# Reviewing nanobody edits against a cupin domain

The target is a cupin type-2 domain-containing protein, from a family known for its compact β-barrel fold. The sequence used here may be a single domain of the full protein.

Target sequence: MVSLQSLDDLEGEPHAELFPGEEPQTIRLSLDEGEEIAPHQHPDRQIVFHQLSGAVDVTLGEETYELSPGDVARFDGDQYVSPKARSDSEALLVLAPREE

The binder is a 119-residue nanobody (VHH), and its starting sequence is: QVQLVESGGGLVQAGGSLRLSCAASGSVFGILYMGWYRQAPGKQRELVAAITNDGIAFYADSVKGRFTISRDNAKNTVYLQMNSLKPGDTAVYYCNLLDEPDLQLNSYWGQGTQVTVSS

Predicted complex (target, then binder):
Amino acid sequence: MVSLQSLDDLEGEPHAELFPGEEPQTIRLSLDEGEEIAPHQHPDRQIVFHQLSGAVDVTLGEETYELSPGDVARFDGDQYVSPKARSDSEALLVLAPREE
Amino acid sequence: QVQLVESGGGLVQAGGSLRLSCAASGSVFGILYMGWYRQAPGKQRELVAAITNDGIAFYADSVKGRFTISRDNAKNTVYLQMNSLKPGDTAVYYCNLLDEPDLQLNSYWGQGTQVTVSS
């Protein structure tokens, strides 16, 4: 069985769920230029952050990483994450349970 | 189904103080942060301060040392103590809450409260 979704069909900003209520949690992140989400954690998750368009500065704790289209970051959700868009941006995020 | 109600805005002279409050009502089950953004005319909305569920505060550089965010978890209420106010702090201040019940990220915003700092 496959669940299929197009990013352009989603509603919601800054976060739109691709597959509501299903693991792994999959989110389209949409940010306008200059928009910032306050630092927060996703406990017990590992996160894949795939930058699709525009540029985003992702702050993890005290370190900031610039993501450009095509960049993929993987990090633990126990860190305080704060994305800030340098330009109108979209990214795909997967929040998966931690591996055991 | 979350409503945020701000209060405490107003007109104040430079160097003065105000305290903003924001109470969350409705069903909140997985708050990741509560906080404050502000928007001045002709400018983008910017993060001012946020406090996480475990009580860690974050501040914009422009307000560090002057503003203090705090939280009453029993009331789902966040406070922003604003001291040493400057004309540049004039803006509409919006309460914001990020919630994550049942694998769903939800962002909620208040209606905003005006803060005006006269020189």

The site on the target combines strand residues, including His15, Glu17, Gln25 and Ile27, with loop residues: Pro14, the stretch from Pro20 to Glu23, the stretch from Glu33 to His42, and Tyr80. In the starting model, the nanobody's CDR1 lies against target residues Ile37, Ala38 and His40, and its CDR2 meets Pro39 and Tyr80. CDR3 reaches across the strands, while framework residues contact Glu33, Glu36 and Ala38.

Nothing here was measured: all structures and effects on binding are computed predictions. Numbering is sequential along each chain and follows no antibody scheme. Every round edits the nanobody and is compared with the running best, initially the starting design.

## Round 1: p.Leu98Lys

The CDR3 edit p.Leu98Lys is predicted to be severely damaging, and it is set aside. Leu98 rests against the target's His40, whereas the lysine variant yields no reliable model of the complex. With no new contacts to inspect, the cause is an inference: a charged amine is probably costly to bury where leucine offers a nonpolar surface to the histidine ring.

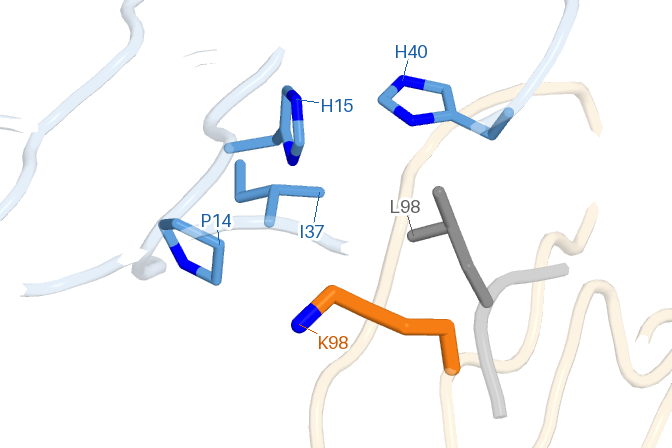
The p.Leu98Lys edit near target Pro14, His15, Ile37 and His40, with the old side chain in gray, the new one in orange and target residues in blue. Each close-up shows one of several predicted models, with close polar atoms joined by dashes; the description keeps to bonds found in a majority of the models.

## Round 2: p.Ser107Thr

With p.Ser107Thr, also in CDR3, predicted affinity rises, and this variant becomes the running best. Serine and threonine both touch the target's Pro14, so the contact partner is unchanged. Threonine keeps the hydroxyl and adds a methyl group, which may fit more snugly against the proline ring or steady the end of the loop.

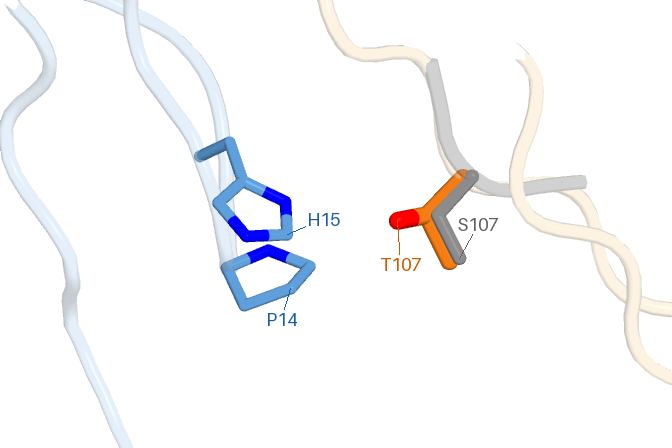
The p.Ser107Thr edit beside target Pro14 and His15.

## Round 3: p.Phe58Tyr

The calculation strongly disfavors p.Phe58Tyr in CDR2, so phenylalanine stays. Phe58 lies against both Pro39 and Tyr80 of the target, but tyrosine retains only Pro39. A new hydrogen bond from binder Glu100 to target His42 does not make up the difference. The added hydroxyl may prevent the ring from sitting where it can reach both partners.

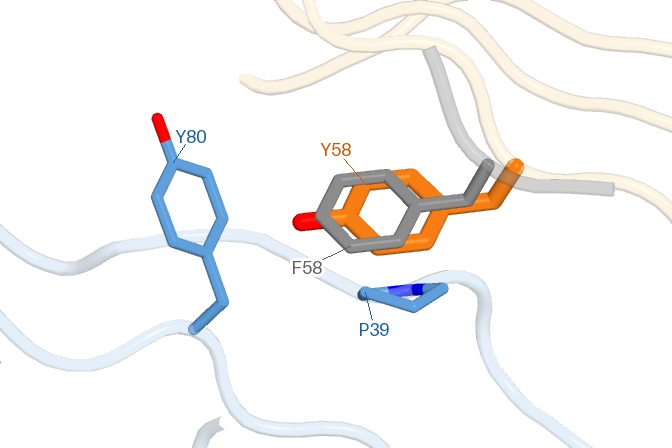
The p.Phe58Tyr edit with target Pro39 and Tyr80.

## Round 4: p.Leu32Thr

In CDR1, p.Leu32Thr gives a much poorer predicted binder and is dropped. Threonine still touches the target's His40, as leucine does, but binder residues Thr52, Asp54 and Ile56 all lose contact with target Tyr80.

Contacts do appear elsewhere: binder Gln44 settles against target Glu33, binder Glu100 hydrogen-bonds to target His42, and binder Leu103 forms a backbone-to-backbone hydrogen bond with target Gly21. The pattern suggests that a shorter, β-branched residue shifts the whole nanobody at the expense of CDR2.

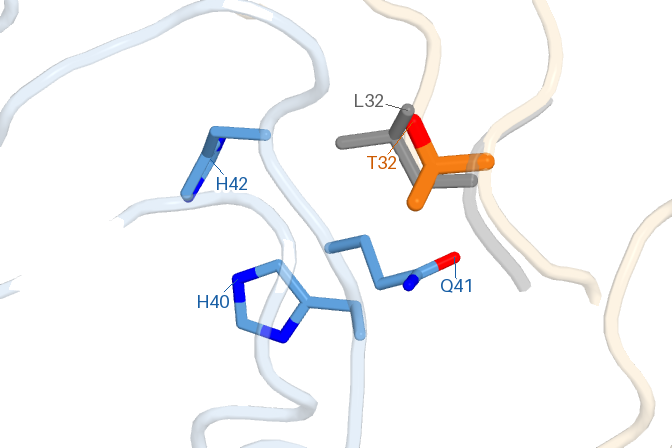
The p.Leu32Thr edit next to target His40, Gln41 and His42.

## Round 5: p.Leu105Tyr

Predicted affinity falls steeply with the CDR3 edit p.Leu105Tyr, which is not kept. Leu105 nestles among the target's His15, Ile27 and His42, and its backbone hydrogen-bonds to Glu17. With tyrosine, the complex cannot be modelled with confidence. A long, rigid ring with a polar tip is plausibly too much for the space that leucine fills.

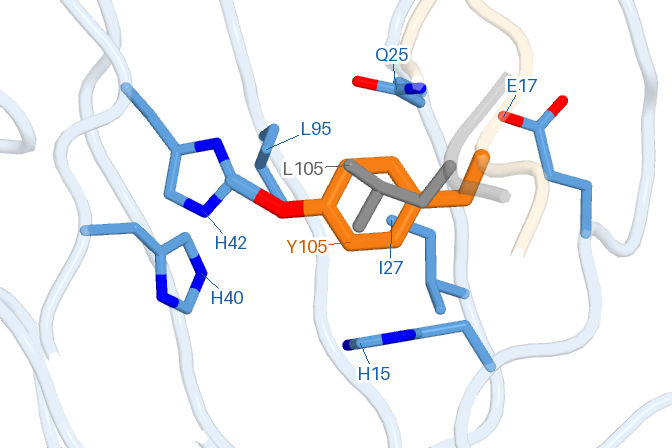
The p.Leu105Tyr edit among target His15, Glu17, Gln25, Ile27, His40, His42 and Leu95.

## Round 6: p.Leu105Val

At the same position, p.Leu105Val is predicted to diminish binding greatly, and leucine remains. Valine preserves the backbone hydrogen bond to target Glu17 and the contacts with His15 and Ile27, but it no longer reaches His42. That histidine instead forms a hydrogen bond with binder Glu100. Taken with the tyrosine result, this suggests a pocket with a narrow size preference, where being hydrophobic is not enough.

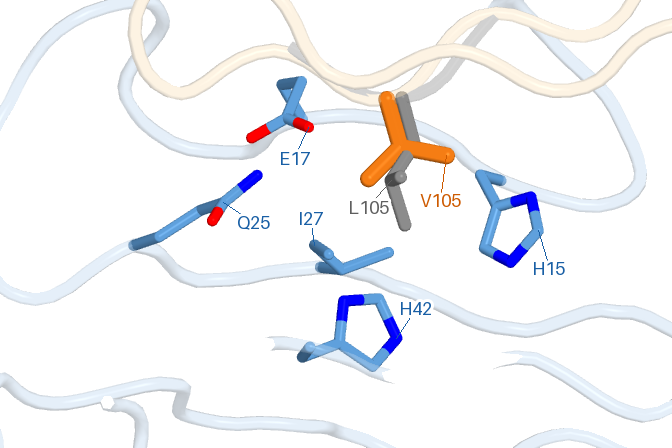
The p.Leu105Val edit with target His15, Glu17, Gln25, Ile27 and His42.

## Round 7: p.Phe58Ser

The CDR2 edit p.Phe58Ser is disfavored by the calculation and is not carried forward. Serine keeps phenylalanine's contact with target Pro39 but loses Tyr80, as expected when the ring is removed. The penalty is milder than for tyrosine, perhaps because an empty space is easier to accommodate than a poorly fitting ring.

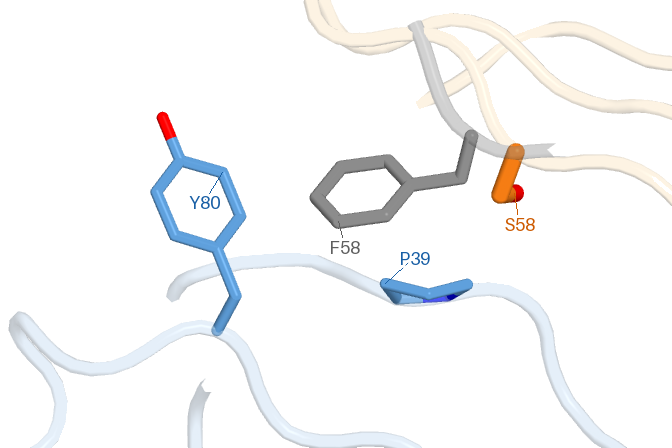
The p.Phe58Ser edit beside target Pro39 and Tyr80.

## Round 8: p.Phe58Trp

The p.Phe58Trp variant is a far poorer predicted binder, leaving the running best unchanged. Despite its size, tryptophan also touches target Pro39 without engaging Tyr80. Tyrosine, serine and tryptophan all give up the same contact, so the position seems to depend on phenylalanine's particular shape more than on aromatic character or bulk.

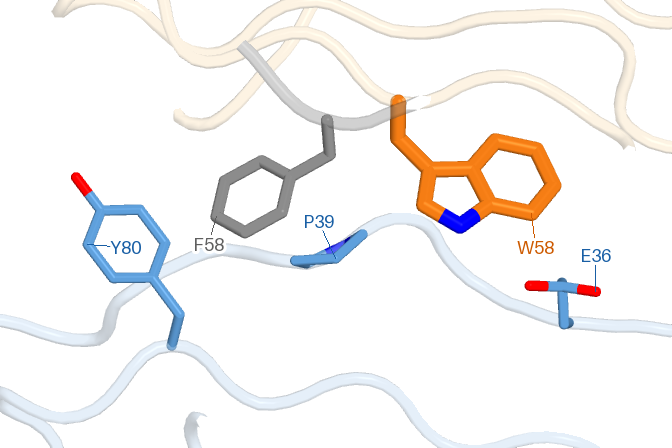
The p.Phe58Trp edit near target Glu36, Pro39 and Tyr80.

## Round 9: p.Leu98Asp

Back in CDR3, p.Leu98Asp is predicted to be highly damaging and is discarded. In the running best, Leu98 touches both His15 and His40 of the target. Aspartate, like lysine, leaves no dependable binding orientation. Since charges of either sign fare badly, the likely requirement is a nonpolar side chain against these histidines.

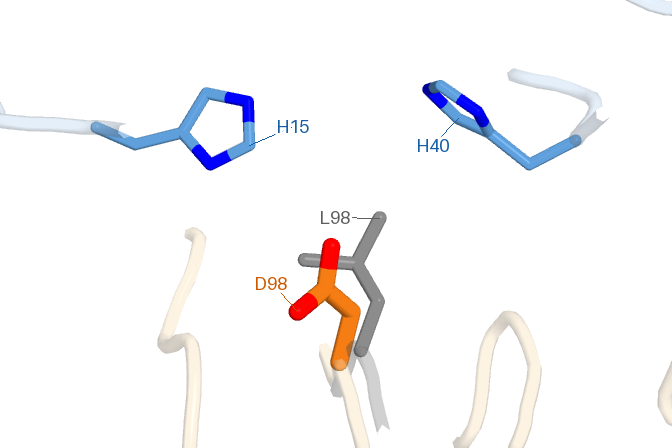
The p.Leu98Asp edit with target His15 and His40.

## Round 10: p.Ile56Val and p.Asp99Gln

Together, p.Ile56Val in CDR2 and p.Asp99Gln in CDR3 are predicted to be advantageous, and both enter the running best. Valine maintains isoleucine's contact with target Tyr80. Neither aspartate nor glutamine at binder position 99 contacts the target consistently, so the contacts do not explain the gain. Removing a negative charge could help against a glutamate-rich site, but neither edit is tested alone and neither can claim the credit.

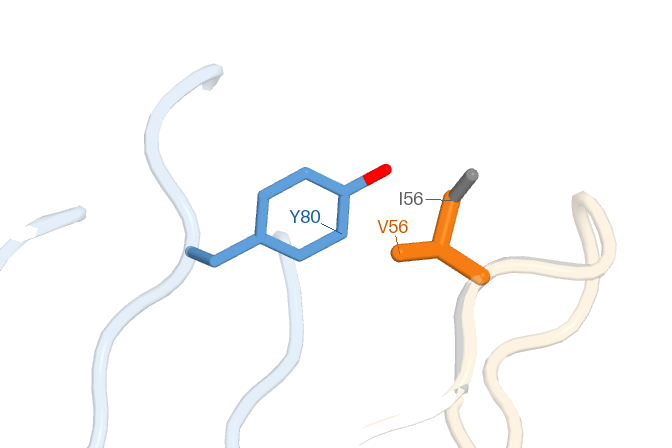
The p.Ile56Val edit beside target Tyr80.

## Round 11: p.Val56Ser

The CDR2 edit p.Val56Ser is predicted to be tolerated, with essentially no change, so the running best keeps valine. Serine remains against target Tyr80 and adds a hydrogen bond to it. That bond may simply offset the smaller nonpolar surface and the cost of taking a hydroxyl out of water.

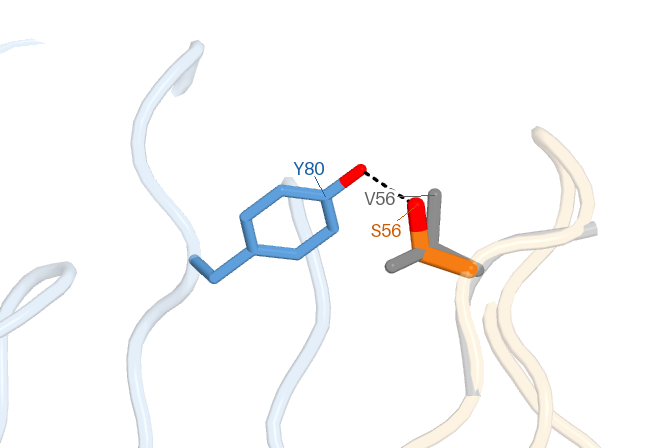
The p.Val56Ser edit with target Tyr80.

## Round 12: p.Leu32Ile and p.Tyr33Trp

When p.Leu32Ile and p.Tyr33Trp are combined in CDR1, predicted affinity falls sharply, and neither is retained. Isoleucine still meets the target's His40. Tryptophan keeps tyrosine's contacts with target Ala38 and His40 but loses Ile37. Farther away, binder Thr52, Asp54 and Val56 disengage from target Tyr80, and binder Glu100 comes close to the like charge of target Glu17.

The loss at Tyr80 echoes round 4, which also places a β-branched residue at binder position 32. That hints at a shared cause, although the tryptophan could equally be responsible here.

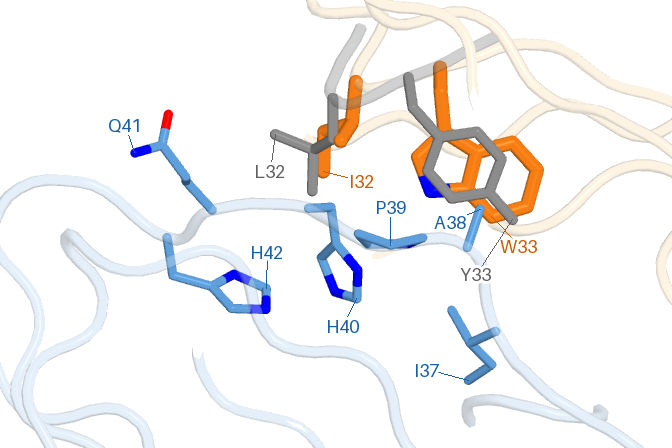
The p.Leu32Ile and p.Tyr33Trp edits along target residues Ile37 to His42.

## Round 13: p.Tyr33Lys

The single CDR1 edit p.Tyr33Lys is heavily disfavored by the calculation, and tyrosine stays. Tyr33 spreads its ring over the target's Ile37, Ala38 and His40, while the lysine variant has no trustworthy placement on the target. A flexible, charged chain is presumably a poor substitute for a flat ring on this largely nonpolar patch.

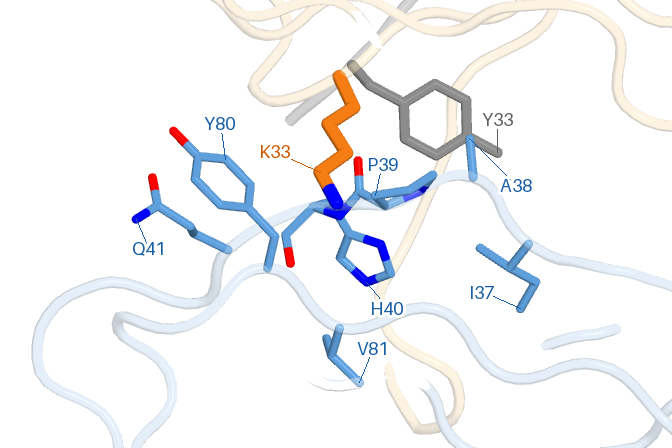
The p.Tyr33Lys variant laid onto the earlier design's pose, with target residues Ile37 to Gln41, Tyr80 and Val81.

## Round 14: p.Thr52Val

Predicted affinity holds about level with p.Thr52Val in CDR2, and the edit is not adopted. Valine touches target Tyr80 just as threonine does, and binder Asp54 gains a packing contact with the same residue. Threonine and valine are nearly identical in shape, which suggests that the hydroxyl contributes little at this position.

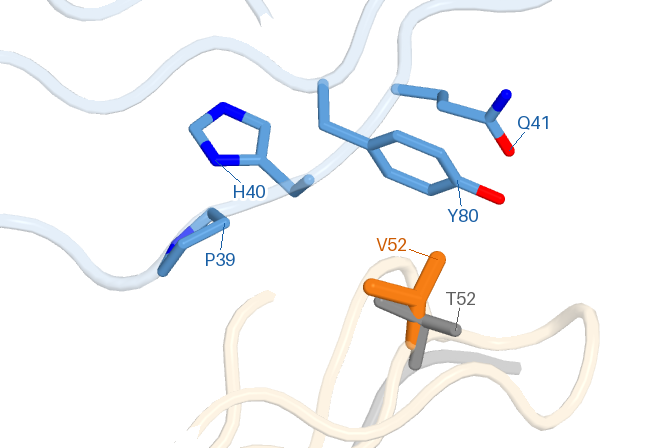
The p.Thr52Val edit near target Pro39, His40, Gln41 and Tyr80.

## Round 15: p.Glu100Asn

The CDR3 edit p.Glu100Asn is predicted to boost binding and joins the running best. Asparagine preserves glutamate's hydrogen bond to target Gln25, although binder Leu103 loses its backbone hydrogen bond to that residue. The gain therefore does not come from added hydrogen bonds. More likely, a neutral amide serves the same partner without bringing negative charge near target Glu17, Glu22 and Glu23. Its shorter length may also matter.

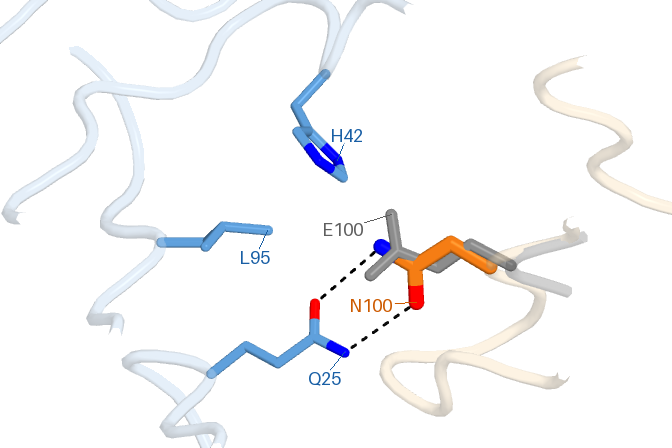
The p.Glu100Asn edit with target Gln25, His42 and Leu95.

## Round 16: p.Asn100Leu and p.Leu103Val

The CDR3 pair p.Asn100Leu and p.Leu103Val is predicted to diminish binding drastically, so the running best stands. Before the edits, Asn100 hydrogen-bonds to target Gln25, and Leu103 lies along target Gly21, Glu22, Glu23 and Gln25. Afterward, no convincing complex emerges. Leucine's side chain cannot supply the hydrogen bond, and valine has less reach along the loop, but the two effects cannot be separated.

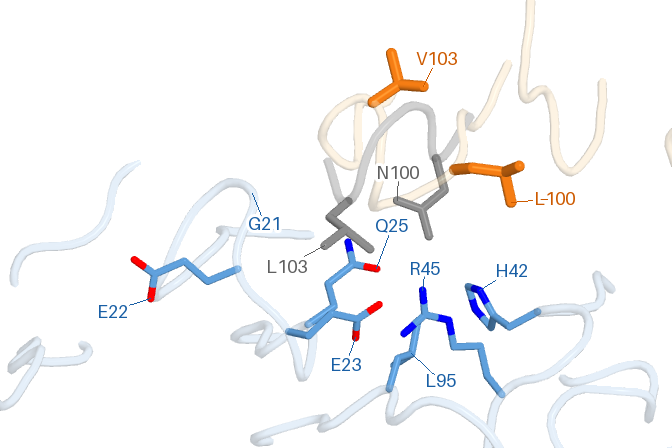
The p.Asn100Leu and p.Leu103Val variant laid onto the earlier design's pose, with target Gly21, Glu22, Glu23, Gln25, His42, Arg45 and Leu95.

## The resulting design

The best design overall comes from round 15 and carries p.Ile56Val, p.Asp99Gln, p.Glu100Asn and p.Ser107Thr. It is a far better predicted binder than the starting nanobody, and its interface is modelled with confidence.

Final sequence: QVQLVESGGGLVQAGGSLRLSCAASGSVFGILYMGWYRQAPGKQRELVAAITNDGVAFYADSVKGRFTISRDNAKNTVYLQMNSLKPGDTAVYYCNLLQNPDLQLNTYWGQGTQVTVSS

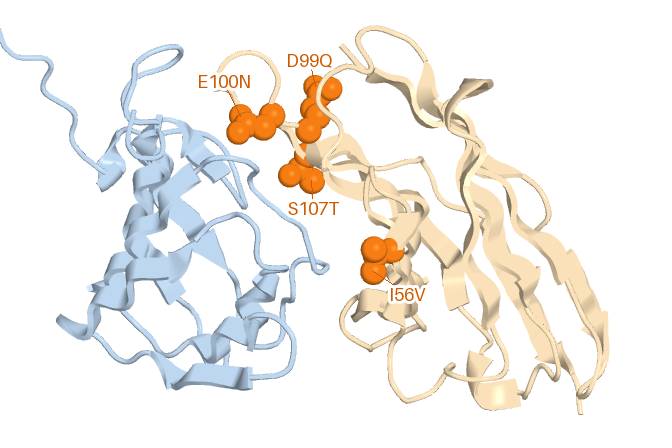
The whole final complex, with the target in pale blue, the binder in pale orange and the side chains that differ from the start as orange spheres.

## What this target wants from a binder

The predictions favor closely fitted, largely nonpolar side chains at the heart of the interface. Binder Leu98 covers target His15 and His40, and Leu105 fits among target His15, Ile27 and His42. In CDR1, Leu32 and Tyr33 cover target Ile37, Ala38 and His40 between them, while in CDR2 Phe58 bridges target Pro39 and Tyr80. No replacement tried at these positions is favored, although Trp33 appears only in a pair.

Around this core, the calculations allow more freedom. Small side chains, polar or nonpolar, suit binder positions 52 and 56 beside target Tyr80. Threonine is preferred to serine at position 107, against target Pro14, and a neutral hydrogen-bonding asparagine is preferred to glutamate at position 100, facing target Gln25. Gln99 is supported only together with Val56, and Leu103 is never edited alone. The framework contacts of binder Tyr37, Gln44 and Leu47 persist in the final model but are untested.

The predictions argue against charge at binder position 98, lysine at 33, resizing the side chains at 58 and 105, and shifts that pull CDR2 away from target Tyr80. They also caution against trading existing packing for a new hydrogen bond: the bond from binder Glu100 to target His42 appears only in much poorer predicted binders.